Fitting a nanobody to a DUF2442 protein

The nanobody in this study covered a face of the DUF2442 domain-containing protein from Chryseobacterium, where β-strands and their adjoining loops presented acidic side chains beside a hydrophobic, partly aromatic patch. All structures and effects described here were predicted, and no binding measurements were involved.

Target sequence: MKSFDIKEIIGNKGKIVFDDLSTIDISLGIENNIDNLKEDLLQVELVNGNLLDVGWNPSFDIEGYFNVCVIKDYDWMGPFYLKKCNQWNDLNELIKEAIKFNLEK

Starting nanobody: QVQLQESGGGLVQAGGSLRLSCAASGIISRLNAVAWYRQTPGKQRERIAIIRISGRINYVDSVKGRFTISRDDAKNTMYLQMNSLIPEDTAVYYCNLGAKIGGEFEEFWGRGTQVTVSS

Modelled complex:
């Protein structure tokens, strides 16, 4: 697998606001992509108005993690879905899980 | 630290117009939400206009068609164009920014600017 297909994963379940994730060559692994791993990687407005946000924190830090969260667009108190991972395959599954979690609300 | 500064308030006759500005300083993530609130004495602060993270804009009914929120990302400044002002628009107006800072979502407020609409 060479890159994420974000358009296919999202489909008609949201509108892409920002996507730097789909341009990353994930076959190179985390270490060889570290300069591309920043706090803002993917943001999607989901069909119910909540936001899917994916980022790597701390930016450019090999000891960091992907944060996958769903937040209310006008509620800054914190996400109502948050999971972390540090592997590309896990990230793909967490993005799908986050969308499913949001739709079951 | 992110700091917000409003300007453009003042006294205006009913039917007139004002344009409020809110300049942001500091490092802000590229994706954020900005809003205008207003408050009259003895009442809770009311959000009257917002540009959401997605770019979608919402207004409360009392200002729809008269007020326009906008932003200039190159200047880190947001605006509120207020037309057809009525005495009921008299309030302190606050700008508000919600942004991701260091991986956490945070909220910032300006100090406010007084708008007074005379009949």
């Amino acid at each position: 697998m060479k890159s994420f297909d974000i358009k296919e994963i999202i489909g008609n379940k949201g509108k892409i606001v920002f996507d730097d994730l789909s341009t990353i060559d994930i076959s190179l692994g985390i270490e060889n992509n570290i300069d591309n791993l920043k706090e803002d990687l993917l943001q999607v407005e989901l069909v119910n108005g909540n936001l899917l946000d994916v980022g790597w924190n701390p930016s450019f830090d090999i000891e960091g993690y992907f944060n996958v969260c769903v937040i209310k667009d006008y509620d800054w108190m914190g996400p109502f879905y948050l999971k972390k991972c540090n592997q590309w395959n896990d990230l793909n599954e967490l993005i799908k899980e986050a969308i499913k979690f949001n739709l079951e609300k | 630290q992110v700091q917000l500064q409003e300007s453009g308030g003042g006294l205006v006759q009913a039917g007139g117009s004002l344009r409020l500005s809110c300049a942001a300083s500091g490092i802000i993530s590229r994706l954020n939400a900005v809003a205008w609130y207003r408050q009259t004495p003895g009442k809770q602060r009311e959000r009257i206009a917002i540009i959401r993270i997605s770019g979608r804009i919402n207004y409360v009914d009392s200002v729809k068609g008269r007020f326009t929120i906008s932003r200039d990302d190159a200047k880190n400044t947001m605006y509120l164009q207020m037309n057809s002002l009525i005495p009921e628009d008299t309030a302190v107006y606050y700008c508000n920014l919600g942004a991701k800072i260091g991986g956490e979502f945070e909220e910032f407020w300006g100090r406010g600017t007084q708008v007074t609409v005379s009949s």

Residues are numbered sequentially along each chain, not by an antibody scheme. Initially, the binder's first recognition loop, CDR1, lay against target F18 and Q43. CDR2 reached target E45, L51, D73, Y74 and W76, while CDR3 spanned target E39, D40, D53, I71 and W76. Each variant was made by substituting residues in the working design, the best binder up to that point, and was compared with it.

The first substitution, G98→S, replaced a CDR3 glycine that only grazed target W76. Affinity was expected to stay about the same. The serine packed against W76 while binder E107 lost its contact with that ring, so one contact may simply have offset the other. Glycine was retained.

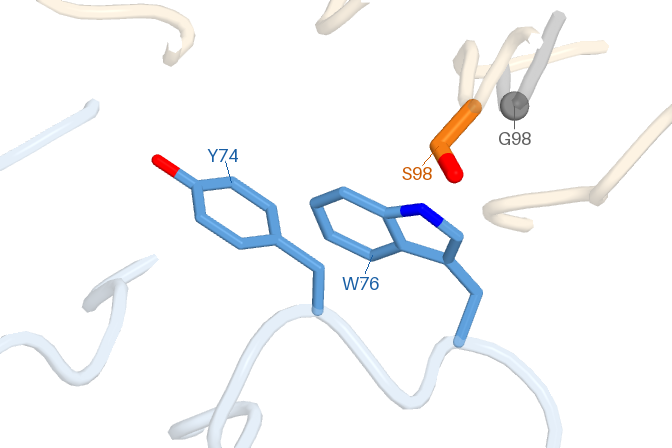
G98→S beside target Y74 and W76, with the old side chain in gray, the new one in orange and target residues in blue. Only one of the repeated predictions is pictured each time, with dashes for its possible hydrogen bonds; only those that persist from model to model count as bonds in the text.

In CDR2, R56→K exchanged an arginine that formed a salt bridge with target E45. Predicted affinity was essentially unchanged, and arginine stayed. Lysine, also positively charged, made the same bridge, suggesting that arginine's broader tip offered nothing special here.

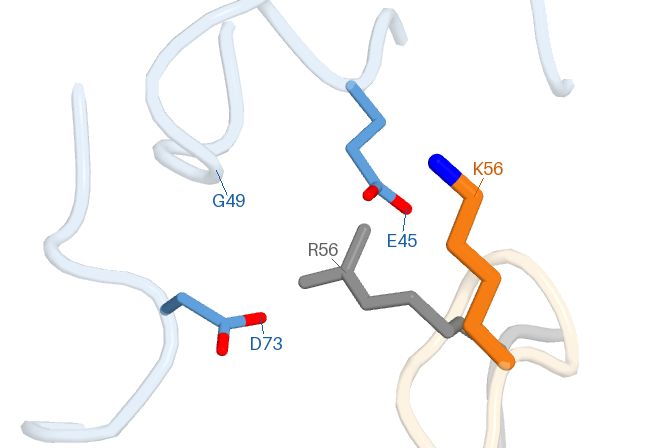
R56→K with target E45, G49 and D73.

S54→H and R56→Y altered two partners of target E45: the serine that hydrogen-bonded to it and packed against it, and the bridging arginine. The pair was expected to reduce affinity. No reliable binding arrangement emerged. Two rings may have crowded this site, although their separate effects were unknown.

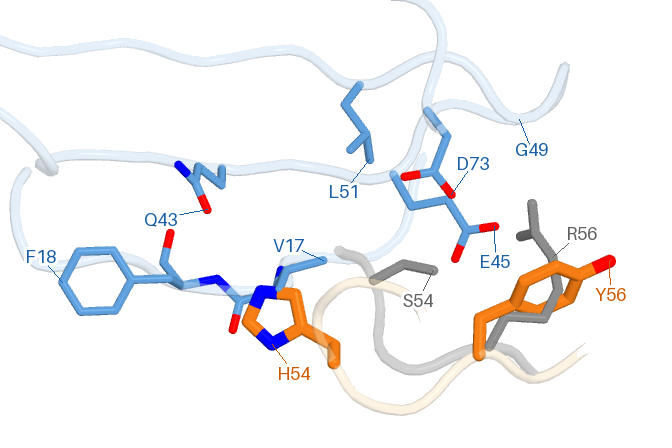
S54→H and R56→Y, overlaid on the earlier pose, near target V17, Q43, E45 and L51.

I53→P replaced a CDR2 isoleucine resting on target L51 and W76. This substitution was expected to enhance affinity, and the variant became the working design. Proline packed against target Y74 instead. Its compact ring suits aromatic surfaces and restricts the backbone, so it may have held the loop in a favorable shape.

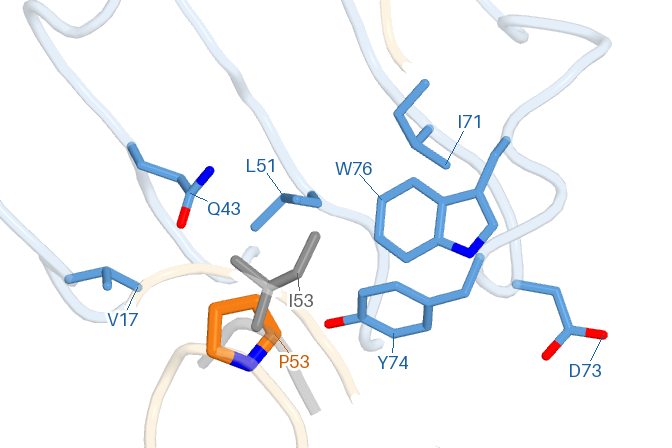
I53→P among target L51, I71, Y74 and W76.

The next variant combined R52→Y, G102→Y and F105→I. In CDR2, R52 had hydrogen-bonded to the backbone of target G49 and leaned on target Y74. In CDR3, G102 had brushed target E39 and N57, and F105 had packed against target D53, C69, I71 and W76. A large reduction in affinity was expected, and the complex could not be modelled with confidence. Isoleucine may have covered the hydrophobic patch less well than phenylalanine, but either new tyrosine could also have interfered.

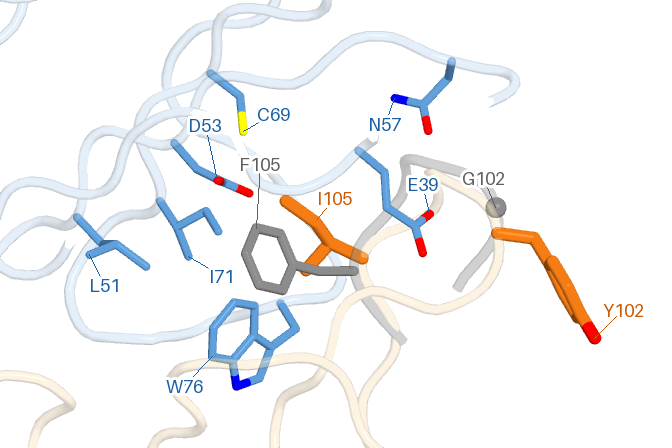
F105→I and G102→Y with target E39, N57, C69, I71 and W76.

L31→E changed a CDR1 leucine lying on target F18. It came with K100→N, at a CDR3 lysine that formed salt bridges with target D40 and D53 and a hydrogen bond with the backbone of target E39. Together they were expected to reduce affinity sharply. The binder's placement was uncertain, but removing a positive charge and adding a negative one probably suited this acidic surface poorly.

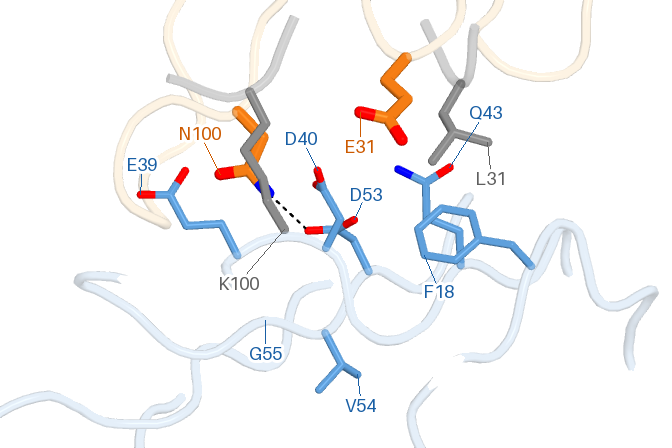
K100→N and L31→E with target F18, E39, D40 and D53.

P53→H, R56→E and G102→D replaced the proline on target Y74, the arginine paired with target E45, and the glycine skirting target E39 and N57. This variant was expected to reduce affinity. Histidine packed against target L51 and W76, while binder I50 and R52 lost contact with target Y74, and binder R47 lost its hydrogen bond to target D73. The aspartate made little contact. The new glutamate sat close to E45, making charge repulsion a plausible contributor alongside the shifted packing.

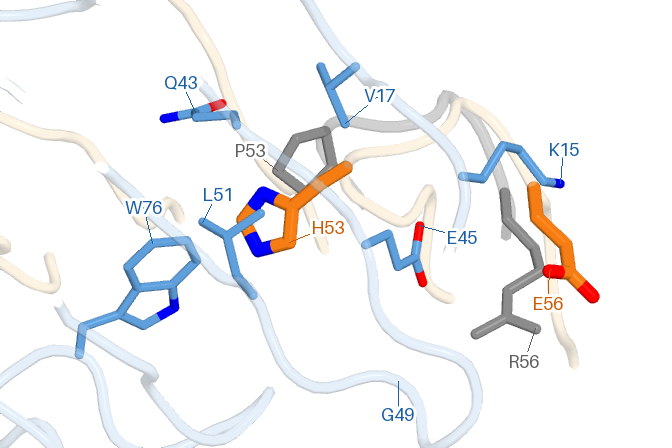
P53→H and R56→E near target E45, L51 and W76.

E104→V changed a CDR3 residue with no steady target contact. The substitution was expected to reduce affinity and was not kept. Valine found no steady partner either, so the contacts did not explain the result.

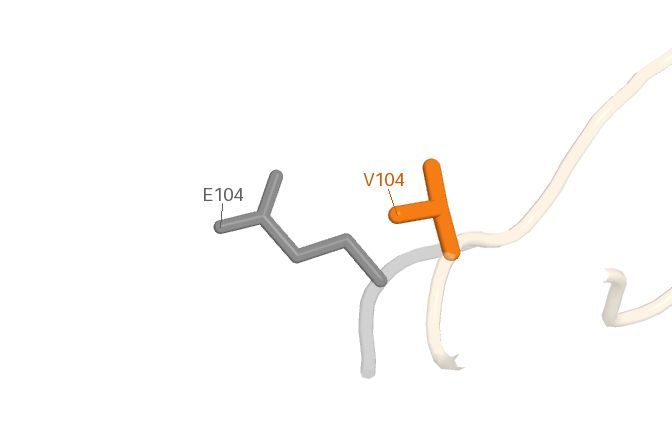
E104→V, with no target residue close enough to be drawn.

G98→P, I101→Y and F105→M all fell in CDR3. The glycine had grazed target W76, the isoleucine had no lasting contact, and the phenylalanine had covered the patch around target I71. Expected affinity fell steeply, and no dependable pose was found. Proline might have distorted the loop, or flexible methionine might have been a poor replacement for a flat ring; an effect of the tyrosine could not be excluded.

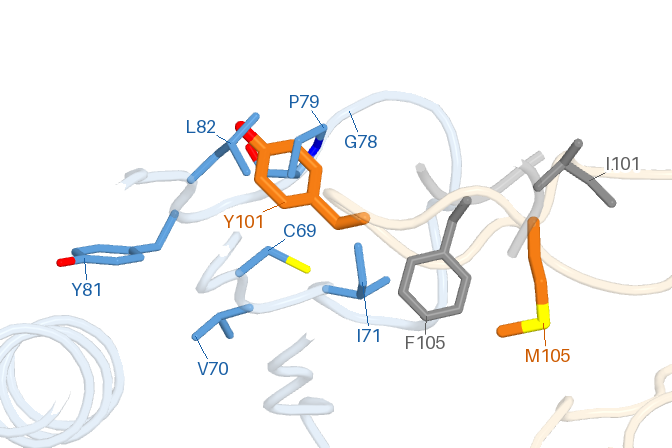
F105→M and I101→Y, overlaid on the earlier pose, near target C69, I71, P79 and Y81.

Another CDR3 variant carried K100→D, G103→N and E107→R. The lysine had bridged target D40 and D53, the glycine's backbone had hydrogen-bonded to target E39, and the glutamate had rested on target M77. These substitutions were expected to reduce affinity greatly. The new contacts could not be assigned, but putting an aspartate among the target's acids was a likely liability.

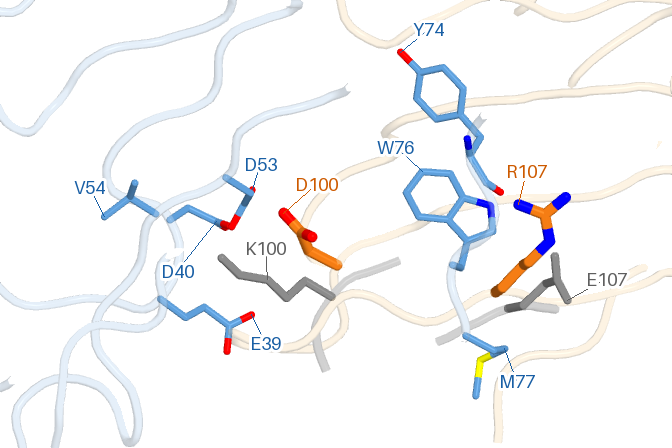
K100→D and E107→R, overlaid on the earlier pose, with target D40, D53, W76 and M77.

S54→D and R56→K revisited two partners of target E45, together with G102→R at the glycine lightly touching target E39 and N57. A marked loss of affinity was expected, with no trustworthy model of the complex. Because R56→K alone had been neutral earlier, the likelier causes were an aspartate beside E45 or a bulky arginine in place of glycine.

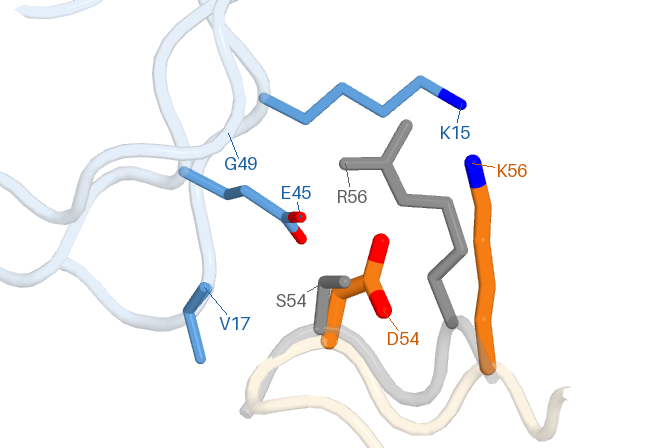
S54→D and R56→K with target K15, V17, E45 and G49.

S54→R, G98→T and I101→L replaced the serine bonded to target E45, the glycine near target W76, and an isoleucine without a steady partner. The combination was expected to reduce affinity substantially and left the binding geometry unresolved. Although its charge complemented E45, arginine may have been too long for the serine's place. Threonine and leucine could also have contributed.

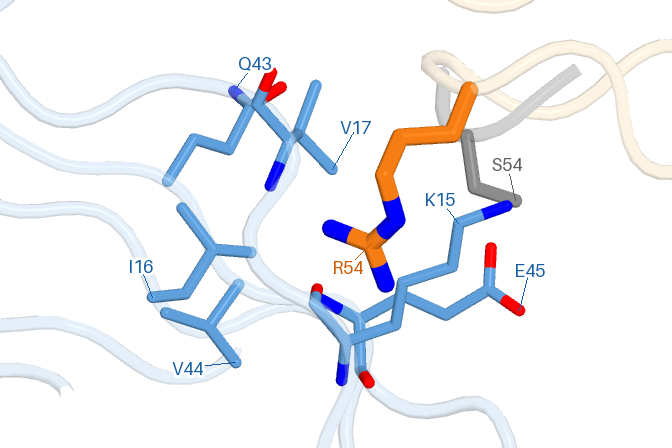
S54→R, overlaid on the earlier pose, near target K15, V17, Q43 and E45.

P53→I restored the original residue where proline had met target Y74. Alongside it, K100→H replaced the lysine between target D40 and D53, and G102→A enlarged the glycine near target E39 and N57. Affinity was expected to drop severely, and the binder could not be placed reliably. Histidine is shorter than lysine and mostly uncharged at neutral pH, so it probably could not sustain both salt bridges. The variant also gave up the earlier benefit of proline.

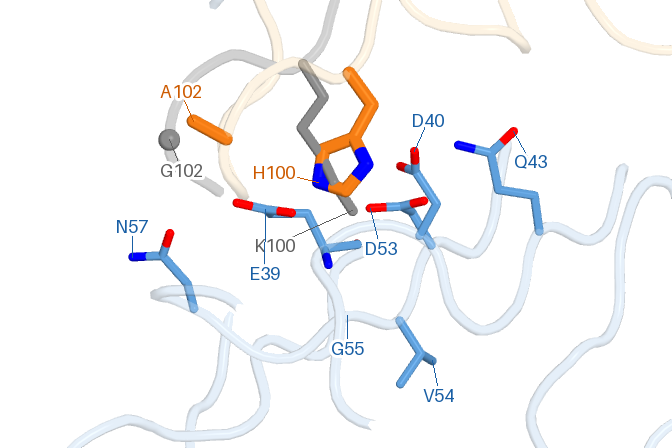
K100→H and G102→A with target E39, D40, D53 and N57.

L31→I, I101→V and E104→V changed the leucine on target F18 and two CDR3 residues lacking steady contacts. This set was expected to enhance affinity greatly, and all three substitutions entered the working design. I31 made no steady contact, while V101 and V104 only brushed target E39 and N67, respectively. Binder R30 gained packing against target D40, and K100 lost packing against target D53 but kept its salt bridges.

The backbone of binder G103 also let go of target E39. It now hydrogen-bonded to target N57 and N67, and the backbone of G102 bonded to N57, suggesting that CDR3 had settled differently. No single substitution could take the credit. Since E104→V alone had been unfavorable, its effect either depended on its companions or was outweighed by them.

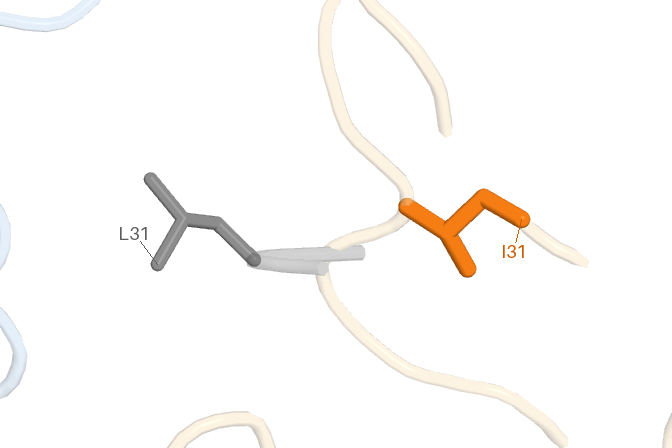
L31→I, with the old binder overlaid on the new pose and no target residue close enough to be drawn.

R30→K replaced a CDR1 arginine that packed against target F18 and formed a salt bridge with target D40. G102→L and G103→S simultaneously replaced the glycine pair bonded to target N57 and N67. The variant was expected to reduce affinity strongly and yielded no convincing pose. Glycine allows backbone shapes that other residues resist, so the added side chains may have disrupted those bonds, though the loss of arginine might also have mattered.

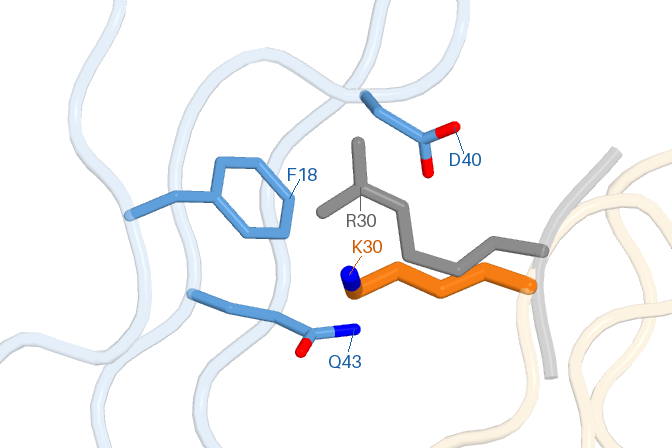
R30→K with target F18, D40 and Q43.

G98→K put a long side chain where glycine had skimmed target W76. It was expected to reduce affinity. Lysine packed against W76, and new polar contacts included a salt bridge from binder R52 to target D73. However, binder A33 lost its packing against target Y74 and W76, as did R30 against target D40. The site seemed able to accept serine, whereas lysine displaced useful neighboring contacts.

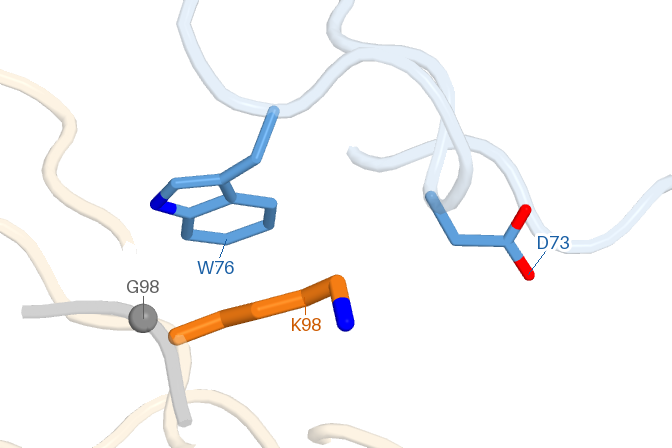
G98→K near target D73 and W76, with the old binder overlaid on the new pose.

S54→Q and E107→G replaced the serine bonded to target E45 and the glutamate lying across target W76 and M77. Much lower affinity was expected. Glutamine reached target K15 and the backbone of target I16 instead of E45, while glycine scarcely met W76. Binder R30, A33 and P53 also lost packing against target D40, W76 and L51, respectively. Either substitution could have loosened the wider interface.

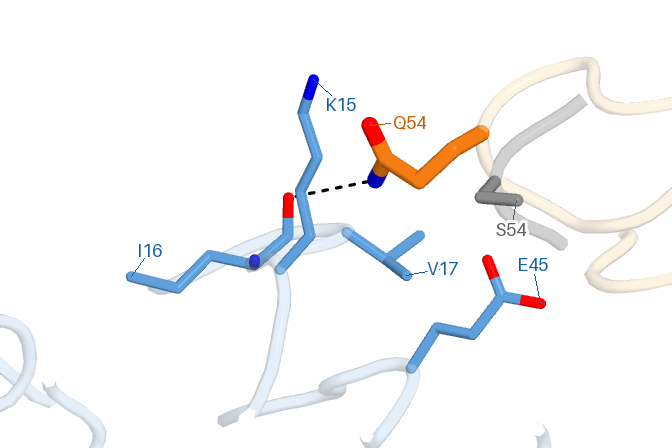
S54→Q with target K15, I16, V17 and E45.

I28→F changed a CDR1 residue with no steady contact, and R56→N replaced the arginine bridging to target E45. The pair was expected to enhance affinity, and both were carried forward. Phenylalanine found no steady partner, and asparagine only grazed E45. The contacts did not account for the gain, but the salt bridge at position 56 was evidently dispensable in this setting.

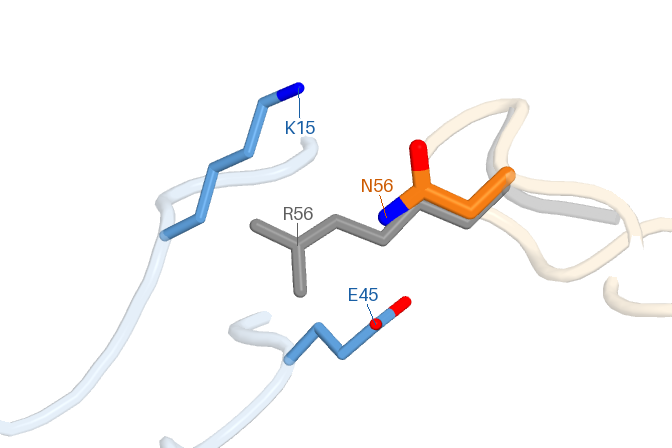
R56→N near target K15 and E45.

K100→R and E106→D preserved charge at two CDR3 positions. The lysine had engaged target E39, D40 and D53, and the glutamate had lightly touched target W76 and M77. These substitutions were expected to reduce affinity greatly. Arginine kept the lysine's contacts and aspartate packed against M77, but binder G102 and G103 lost their backbone hydrogen bonds to target N57 and N67. A change in side-chain size at either position may have pulled the loop out of register.

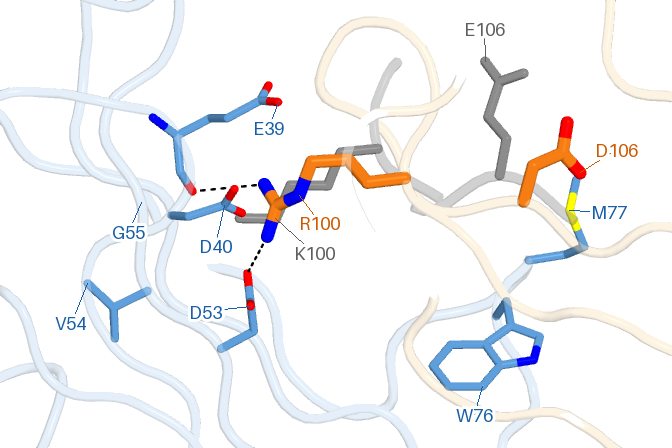
K100→R and E106→D with target E39, D40, D53, W76 and M77.

The best design overall carried I28→F, L31→I, I53→P, R56→N, I101→V and E104→V. Together these were expected to enhance affinity greatly over the starting nanobody, and the interface was modelled with confidence.

Final nanobody: QVQLQESGGGLVQAGGSLRLSCAASGIFSRINAVAWYRQTPGKQRERIAIIRPSGNINYVDSVKGRFTISRDDAKNTMYLQMNSLIPEDTAVYYCNLGAKVGGVFEEFWGRGTQVTVSS

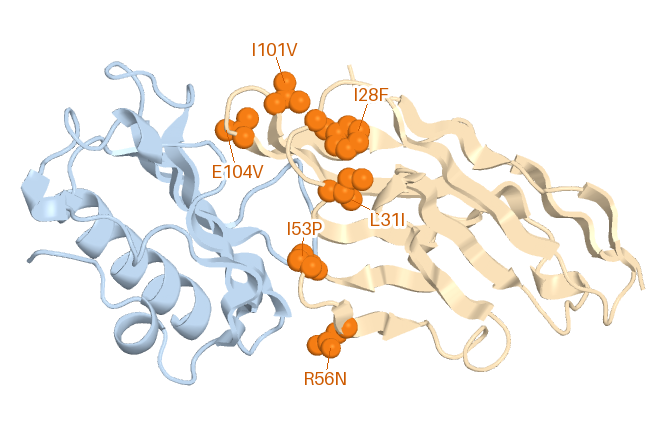
The final complex, with the target in pale blue, the binder in pale orange and side chains that differ from the start as orange spheres.

For this target, the predictions favored a CDR3 with lysine at 100 between target D40 and D53, and glycines at 102 and 103 presenting their backbone to target N57 and N67. Phenylalanine at 105 covered target C69, I71 and W76, with glutamate at 107 on target W76 and M77. In CDR2 they favored proline at 53 against target V17, L51 and Y74, and a small hydrogen-bonding serine at 54 beside target E45. Binder R30 on target F18 and D40, and binder A33, I50 and R52 around target Y74, extended the interface. The preferences at 30, 52, 54, 100, 102, 103, 105 and 107 rested on combined substitutions and so remained inferences.

The predictions argued against acidic residues facing the target's acids, larger side chains at 54, 102 or 103, lysine at 98, and any tested replacement of K100 or F105. They favored preserving those central contacts while adjusting their margins, with I31, V101 and V104 taken as one set and F28 and N56 as another.